# Nanobody design against a DUF3224 domain

The target, a DUF3224 domain-containing protein from Nonomuraea, presents a site made largely of β-strands, where hydrophobic side chains lie among polar and charged ones. A binder must cover the former without burying the latter unpartnered. All structures are models, and any gain, loss or preservation of binding is calculated, not measured.

Target: MVTLTKTFSGDLTGTSLVTMLIATTPVTESRSYVALERIEGTLDGRPGSFVVQHDATSDDGEQTLRIRVVADSGTGELRGLRGEMDIVIGPDGGHSYTFDYTL

Starting nanobody: QVQLVESGGGLVQAGGSLRLSCAASGSIDRFFLMGWYRQAPGKQREVVATSPFGVLTFYADSVKGRFTISRDNDKNTVDLQMNNLKPEDTADYYCRAIEYDDSGTEYDYWGQGTQVTVSS

Folding the sequences together gives this model.
Amino acid sequence: MVTLTKTFSGDLTGTSLVTMLIATTPVTESRSYVALERIEGTLDGRPGSFVVQHDATSDDGEQTLRIRVVADSGTGELRGLRGEMDIVIGPDGGHSYTFDYTL
Amino acid sequence: QVQLVESGGGLVQAGGSLRLSCAASGSIDRFFLMGWYRQAPGKQREVVATSPFGVLTFYADSVKGRFTISRDNDKNTVDLQMNNLKPEDTADYYCRAIEYDDSGTEYDYWGQGTQVTVSS
């Protein structure tokens, strides 16, 4: 179990606490992780908090990733938040989320 | 204190291949992220490939399909296999690792680099 803190800027600003479990296998690139990420901050000007669930698998390098809002985890102005995120990288190597959501 | 040491750079003709290795002074499984970055003369350092969360892999569009990041647990290295090299791939290549301590503090480590030159 691994815990880490993330900082966001842009349309989603704030911080998060990520708690993750990782599984590795004798096949080096066959690995999986699950995580819960509690995000506290501002989404498009709306303050609040919410939780996303990560589900990621690499099957000998063939990877899938789903990051979904835990239903009804939203607080404050984010109550009712639903959505999915994806992870992208920019030219400078920064990782960011894209976030397709509804309120 | 973590040390990262790159190896495998050199001179290669266009269309050729090279394999870079990044050796770490501790288990590579401790890192949230390991990755390869490059800097050509007169340009900003840019991402080549990363592996965050110890599972996922991401590639810059310019190298996708030609480069592969992978782990070698026996050697405790993160490797970059570079195929179908182009003159535009000429750069210094740097290994990076990120870890977090128990309080969530980020530690960001860089290697000293290995030079790759791709001639036409």

Numbering is sequential along each chain, not an antibody scheme. Mutations are in the binder, and each variant is compared with the template, the best design so far.

## 1. Positions 29, 58 and 100

Aspartate 29 to leucine, phenylalanine 58 to proline and tyrosine 100 to arginine make predicted binding far weaker, with no reliable placement. In the template, Asp29 (CDR1) pairs with target Arg31, Phe58 (CDR2) covers target Ile87 and Ile89, and Tyr100 (CDR3) meets target Leu4. Losing any of these could matter.

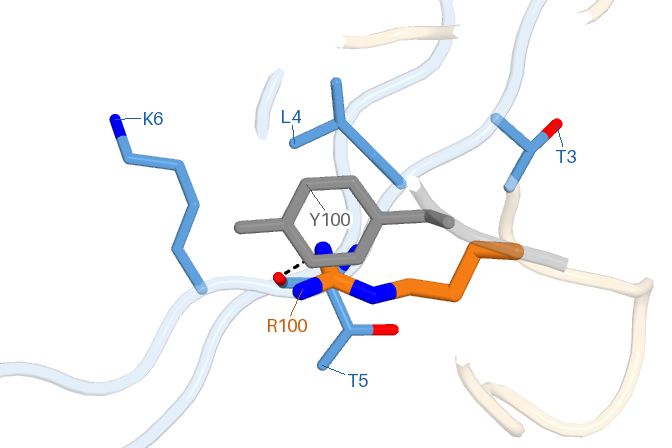
Tyrosine 100 to arginine near target Leu4 and Lys6, with the old side chain gray, the new orange and target residues blue. Throughout, dashed lines are the polar contacts of just the one model drawn; the description keeps to bonds found in a majority of the models.

## 2. Positions 52, 53 and 54

Proline 52 to phenylalanine, phenylalanine 53 to leucine and glycine 54 to phenylalanine, all in CDR2, leave predicted binding about level. Phe52 reaches target Ile87 and Ile89, and Phe54 covers target Val2 and Ile22. However, Leu53 touches less than its predecessor, the binder shifts and Asp29 loses its salt bridge, perhaps cancelling the gains. The template stays.

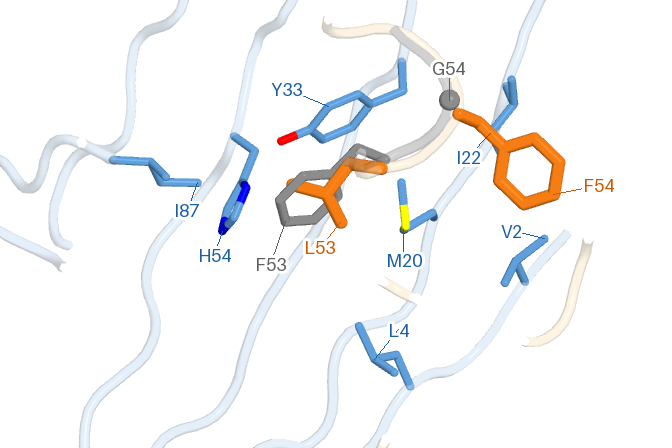
Phenylalanine 53 to leucine and glycine 54 to phenylalanine, with target Val2, Met20, Ile22 and Tyr33.

## 3. Positions 32 and 55

Phenylalanine 32 to valine with valine 55 to threonine is strongly disfavored by the calculation, which finds no convincing complex. The template's Phe32 rests on target Leu4, and its Val55 on target Ile22 and Arg31 through Tyr33. Threonine keeps valine's shape but may bury an unpaired hydroxyl.

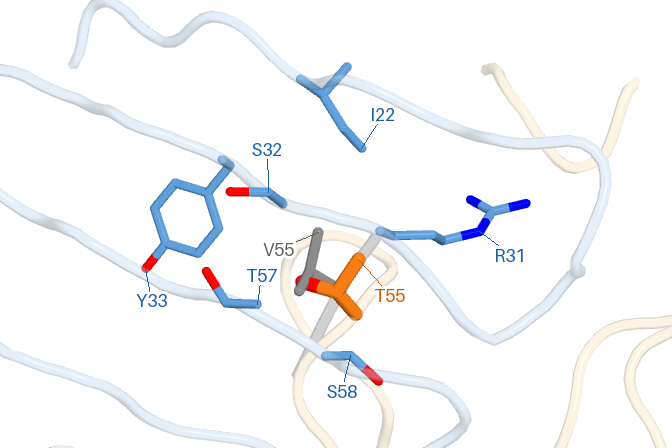
Valine 55 to threonine, laid onto the template's pose, beside target Ile22, Arg31 and Tyr33.

## 4. Positions 55, 57 and 100

With valine 55 to phenylalanine, threonine 57 to glutamine and tyrosine 100 to valine, the modelled interface deteriorates and placement is uncertain. A ring may crowd Val55's niche, while glutamine may be too long to copy Thr57's hydrogen bonding to target Gln63.

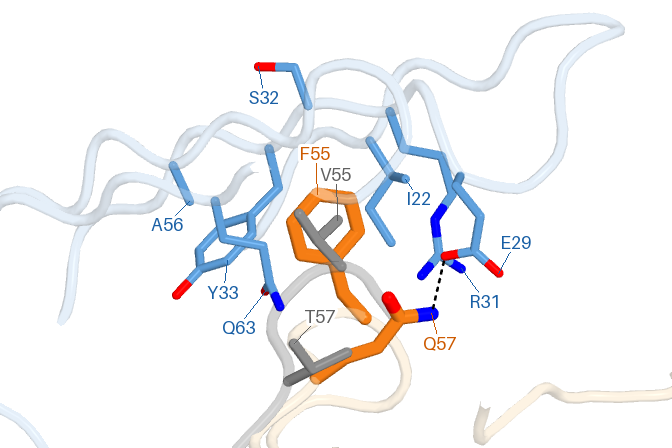
Valine 55 to phenylalanine and threonine 57 to glutamine, near target Arg31, Tyr33 and Gln63.

## 5. Positions 33 and 100

Leucine 33 to glutamate with tyrosine 100 to valine is predicted to be advantageous. Where Leu33 only rested against target His95, Glu33 forms a hydrogen bond, and binder Thr50 loses its own. A carboxylate plausibly suits the imidazole better. Val100 gives up target Leu4 and just grazes target Thr3. Both mutations enter the template.

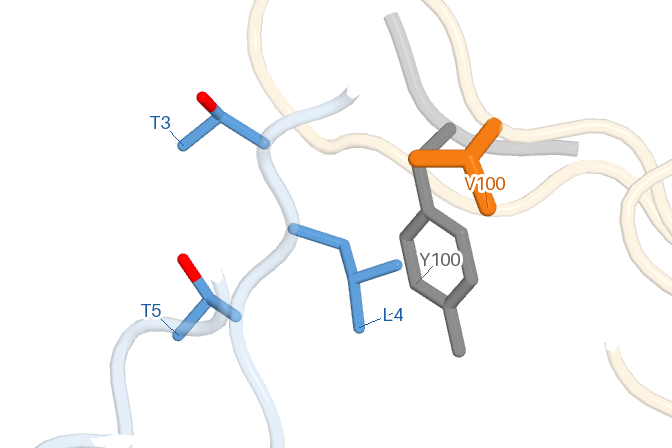
Tyrosine 100 to valine beside target Thr3, Leu4 and Thr5.

## 6. Positions 53 and 55

Phenylalanine 53 to leucine with valine 55 to threonine is much less likely to bind, by the model, and yields no dependable pose. Both original side chains contact target Tyr33. Since Leu53 was accommodated in variant 2, suspicion falls on the polar Thr55.

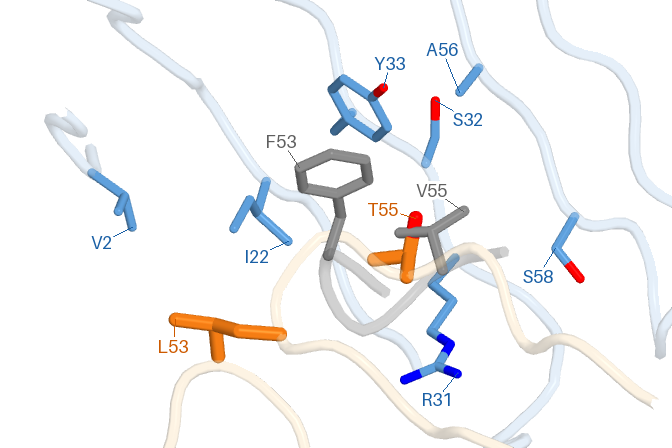
Valine 55 to threonine and phenylalanine 53 to leucine, near target Ile22, Arg31 and Tyr33.

## 7. Positions 52 and 53

Proline 52 to phenylalanine with phenylalanine 53 to leucine makes predicted binding far stronger. Pro52 hardly reached target His95; Phe52 lies against both it and target Tyr33. Leu53 keeps target Met20 and Tyr33, trades Ile87 for Ile22, and hydrogen-bonds through backbone to target Arg31. Moving the ring along the loop seems to fit this surface better, and the pair is carried forward.

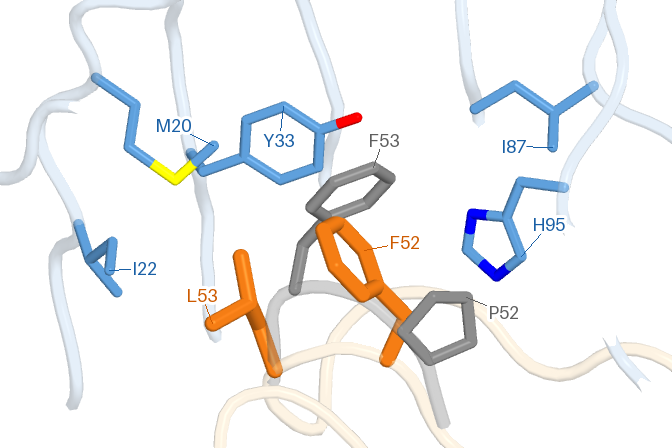
Proline 52 to phenylalanine and phenylalanine 53 to leucine, with target Met20, Ile22, Tyr33 and His95.

## 8. Positions 33, 58 and 96

Glutamate 33 to leucine, phenylalanine 58 to leucine and arginine 96 to lysine are predicted to be very damaging. Leu58 retains target Ile87 and Ile89, and Arg96 was only marginally engaged. The clearer losses are the hydrogen bond to target His95 and framework Val47's backbone bond to target Pro91.

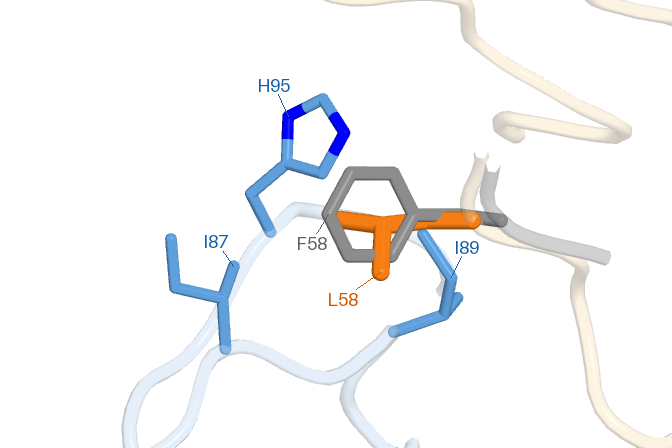
Phenylalanine 58 to leucine beside target Ile87, Ile89 and His95.

## 9. Positions 54 and 103

Glycine 54 to phenylalanine with serine 103 to glycine weakens predicted binding. Phe54 gains target Val2 and Ile22, but the binder shifts, parting Phe52 from target Tyr33 and Leu53 from Ile22. Position 103 has no stable contact either way, so the contacts cannot reveal its share.

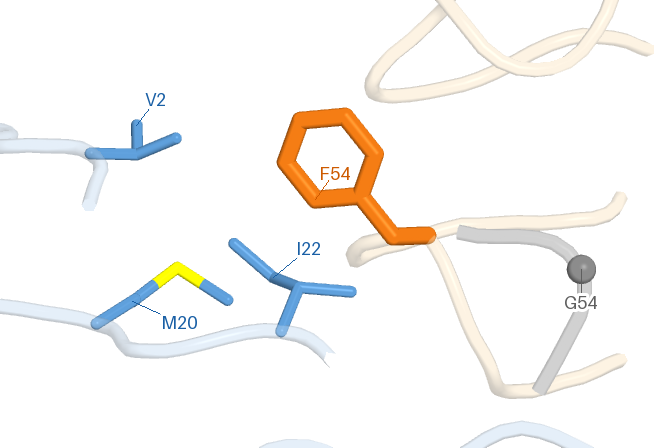
Glycine 54 to phenylalanine near target Val2, Met20 and Ile22, with the old binder laid onto the new pose.

## 10. Positions 52 and 53

Phenylalanine 52 to leucine with leucine 53 to isoleucine is predicted to be tolerated, without displacing the template. Leu52 keeps target His95 but loses Tyr33; Ile53 keeps target Ile22, Tyr33 and the backbone bond but loses Met20. Sizeable hydrophobic substitutes apparently suffice.

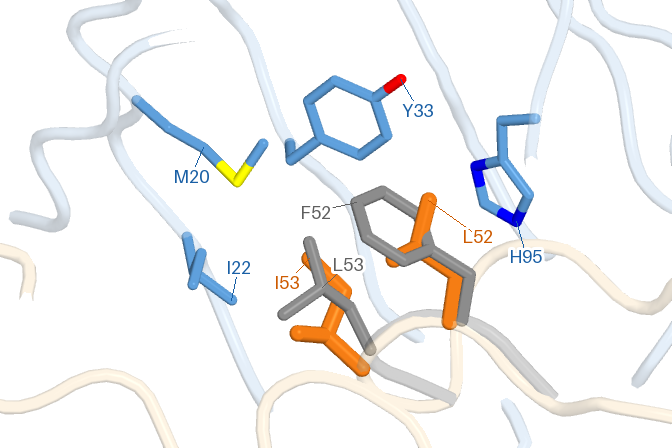
Phenylalanine 52 to leucine and leucine 53 to isoleucine, with target Met20, Ile22, Tyr33 and His95.

## 11. Positions 57 and 104

The calculation disfavors threonine 57 to serine with glycine 104 to leucine. Leu104 gains target Thr3, but Ser57 retains only backbone bonding to target Gln63, and Val55's bond to that residue disappears. Threonine's methyl group may help organize this polar junction.

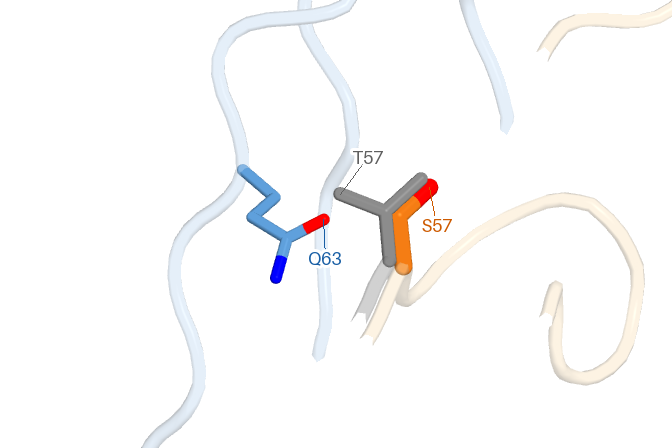
Threonine 57 to serine beside target Gln63.

## 12. Positions 29, 52 and 55

After aspartate 29 to alanine, phenylalanine 52 to leucine and valine 55 to alanine, predicted binding is far weaker and no pose is trustworthy. Leu52 was tolerated in variant 10, which points toward the charge removed opposite target Arg31 or the space left by shrinking Val55.

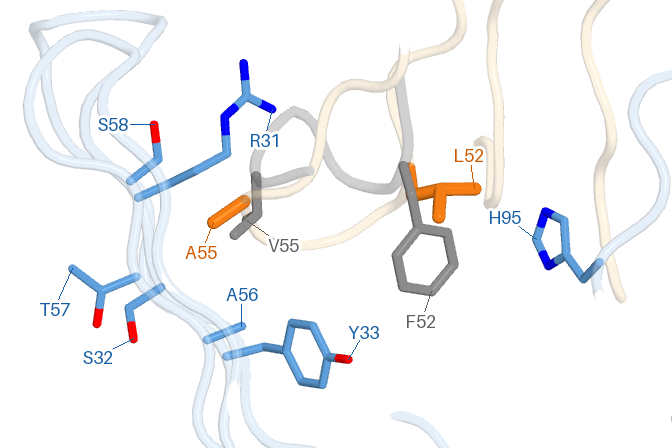
Valine 55 to alanine and phenylalanine 52 to leucine, near target Arg31, Tyr33 and His95.

## 13. Positions 29 and 53

Aspartate 29 to serine with leucine 53 to phenylalanine makes the modelled interface deteriorate sharply. Ser29 cannot replace the salt bridge to target Arg31. Phe53 reaches target Leu4 but loses Ile22 and its backbone bond to Arg31, so both mutations loosen ties to that arginine.

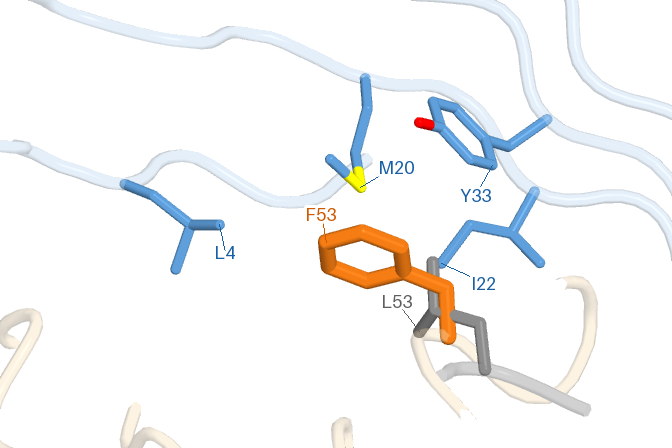
Leucine 53 to phenylalanine among target Leu4, Met20, Ile22 and Tyr33.

## 14. Positions 32 and 54

Phenylalanine 32 to glutamine with glycine 54 to leucine is heavily disfavored in the model. Phe32 covered target Val2, Leu4 and Met20, whereas polar Gln32 only skims the surface. Leu54 picks up target Val2 and Ile22, but the binder moves and Asp29's salt bridge breaks.

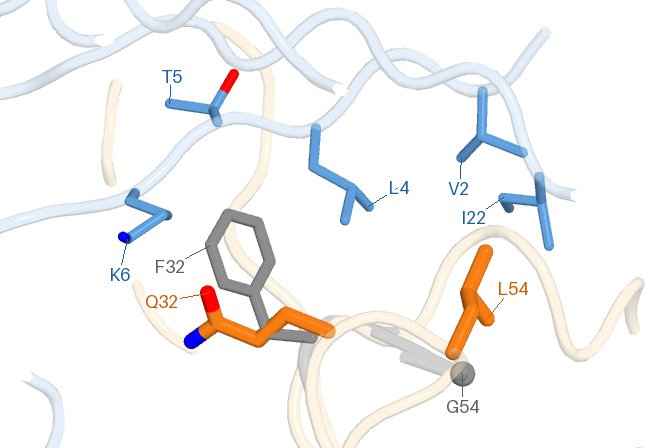
Phenylalanine 32 to glutamine and glycine 54 to leucine near target Val2, Leu4 and Ile22, with the old binder laid onto the new pose.

## 15. Positions 33, 53 and 57

Glutamate 33 to leucine, leucine 53 to alanine and threonine 57 to serine give much weaker predicted binding. The hydrogen bond to target His95 goes, and Ala53 keeps only target Ile22, probably leaving Met20 and Tyr33 less well covered. Ser57 preserves its hydrogen bonding to target Gln63 here.

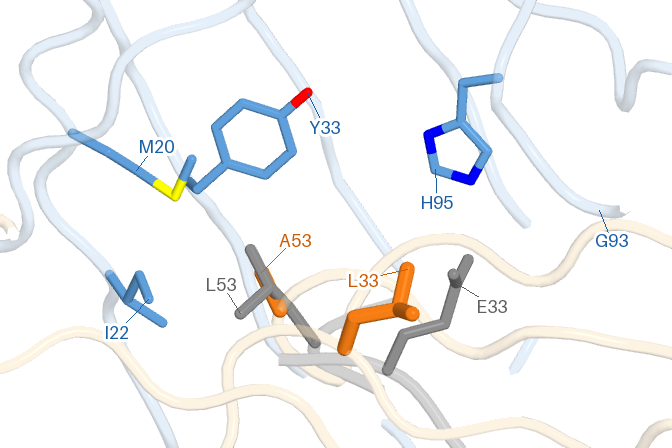
Leucine 53 to alanine and glutamate 33 to leucine, with target Met20, Ile22, Tyr33 and His95.

## 16. Positions 30, 32 and 54

With arginine 30 to aspartate, phenylalanine 32 to isoleucine and glycine 54 to phenylalanine, the modelled interface improves. Phe54 covers target Val2, Met20 and Ile22 as Ile32 recedes, and Phe52 exchanges target Tyr33 for Ile87 and Ile89. Phe54 brought no net gain alongside Phe32 in variants 2 and 9, so the rings may compete for one patch. Position 30 makes no steady contact, leaving its role unexplained. All three mutations are kept.

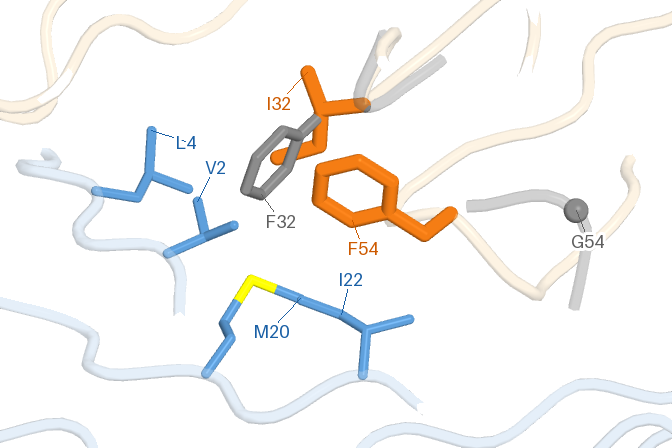
Glycine 54 to phenylalanine and phenylalanine 32 to isoleucine near target Val2, Leu4, Met20 and Ile22, with the old binder laid onto the new pose.

## What the target asks of a binder

Variant 16 is the best overall, with a confidently modelled interface and far stronger predicted binding than the start.

Final nanobody: QVQLVESGGGLVQAGGSLRLSCAASGSIDDFIEMGWYRQAPGKQREVVATSFLFVLTFYADSVKGRFTISRDNDKNTVDLQMNNLKPEDTADYYCRAIEVDDSGTEYDYWGQGTQVTVSS

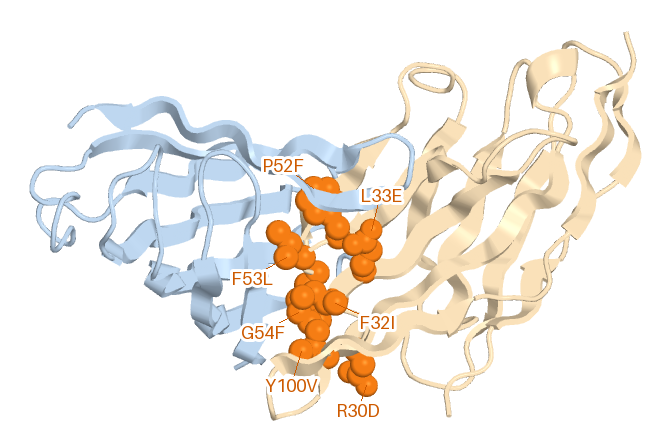
The final complex, target pale blue and binder pale orange, with side chains that differ from the start as orange spheres.

The predictions favor a hydrophobic CDR2: a large side chain at 52 against target Ile87, Ile89 and His95, leucine or isoleucine at 53 on target Tyr33, and valine at 55 along target Arg31 to Tyr33. Target Val2 and Met20 appear to suit one ring, from binder position 54 or 32. Binder Phe58 covers target Ile89.

Around this core, the favored polar partners are binder Asp29 for target Arg31, binder Glu33 for target His95 and binder Thr57 for target Gln63. The framework contributes too, with Arg71 pairing with target Glu29 and Val47 bonding to target Pro91.

The calculations argue against removing either CDR1 carboxylate at 29 or 33, replacing Val55 or Thr57, shrinking 53 to alanine, or placing bulk at 54 beside Phe32. Every variant combines mutations, so these individual preferences remain inferences.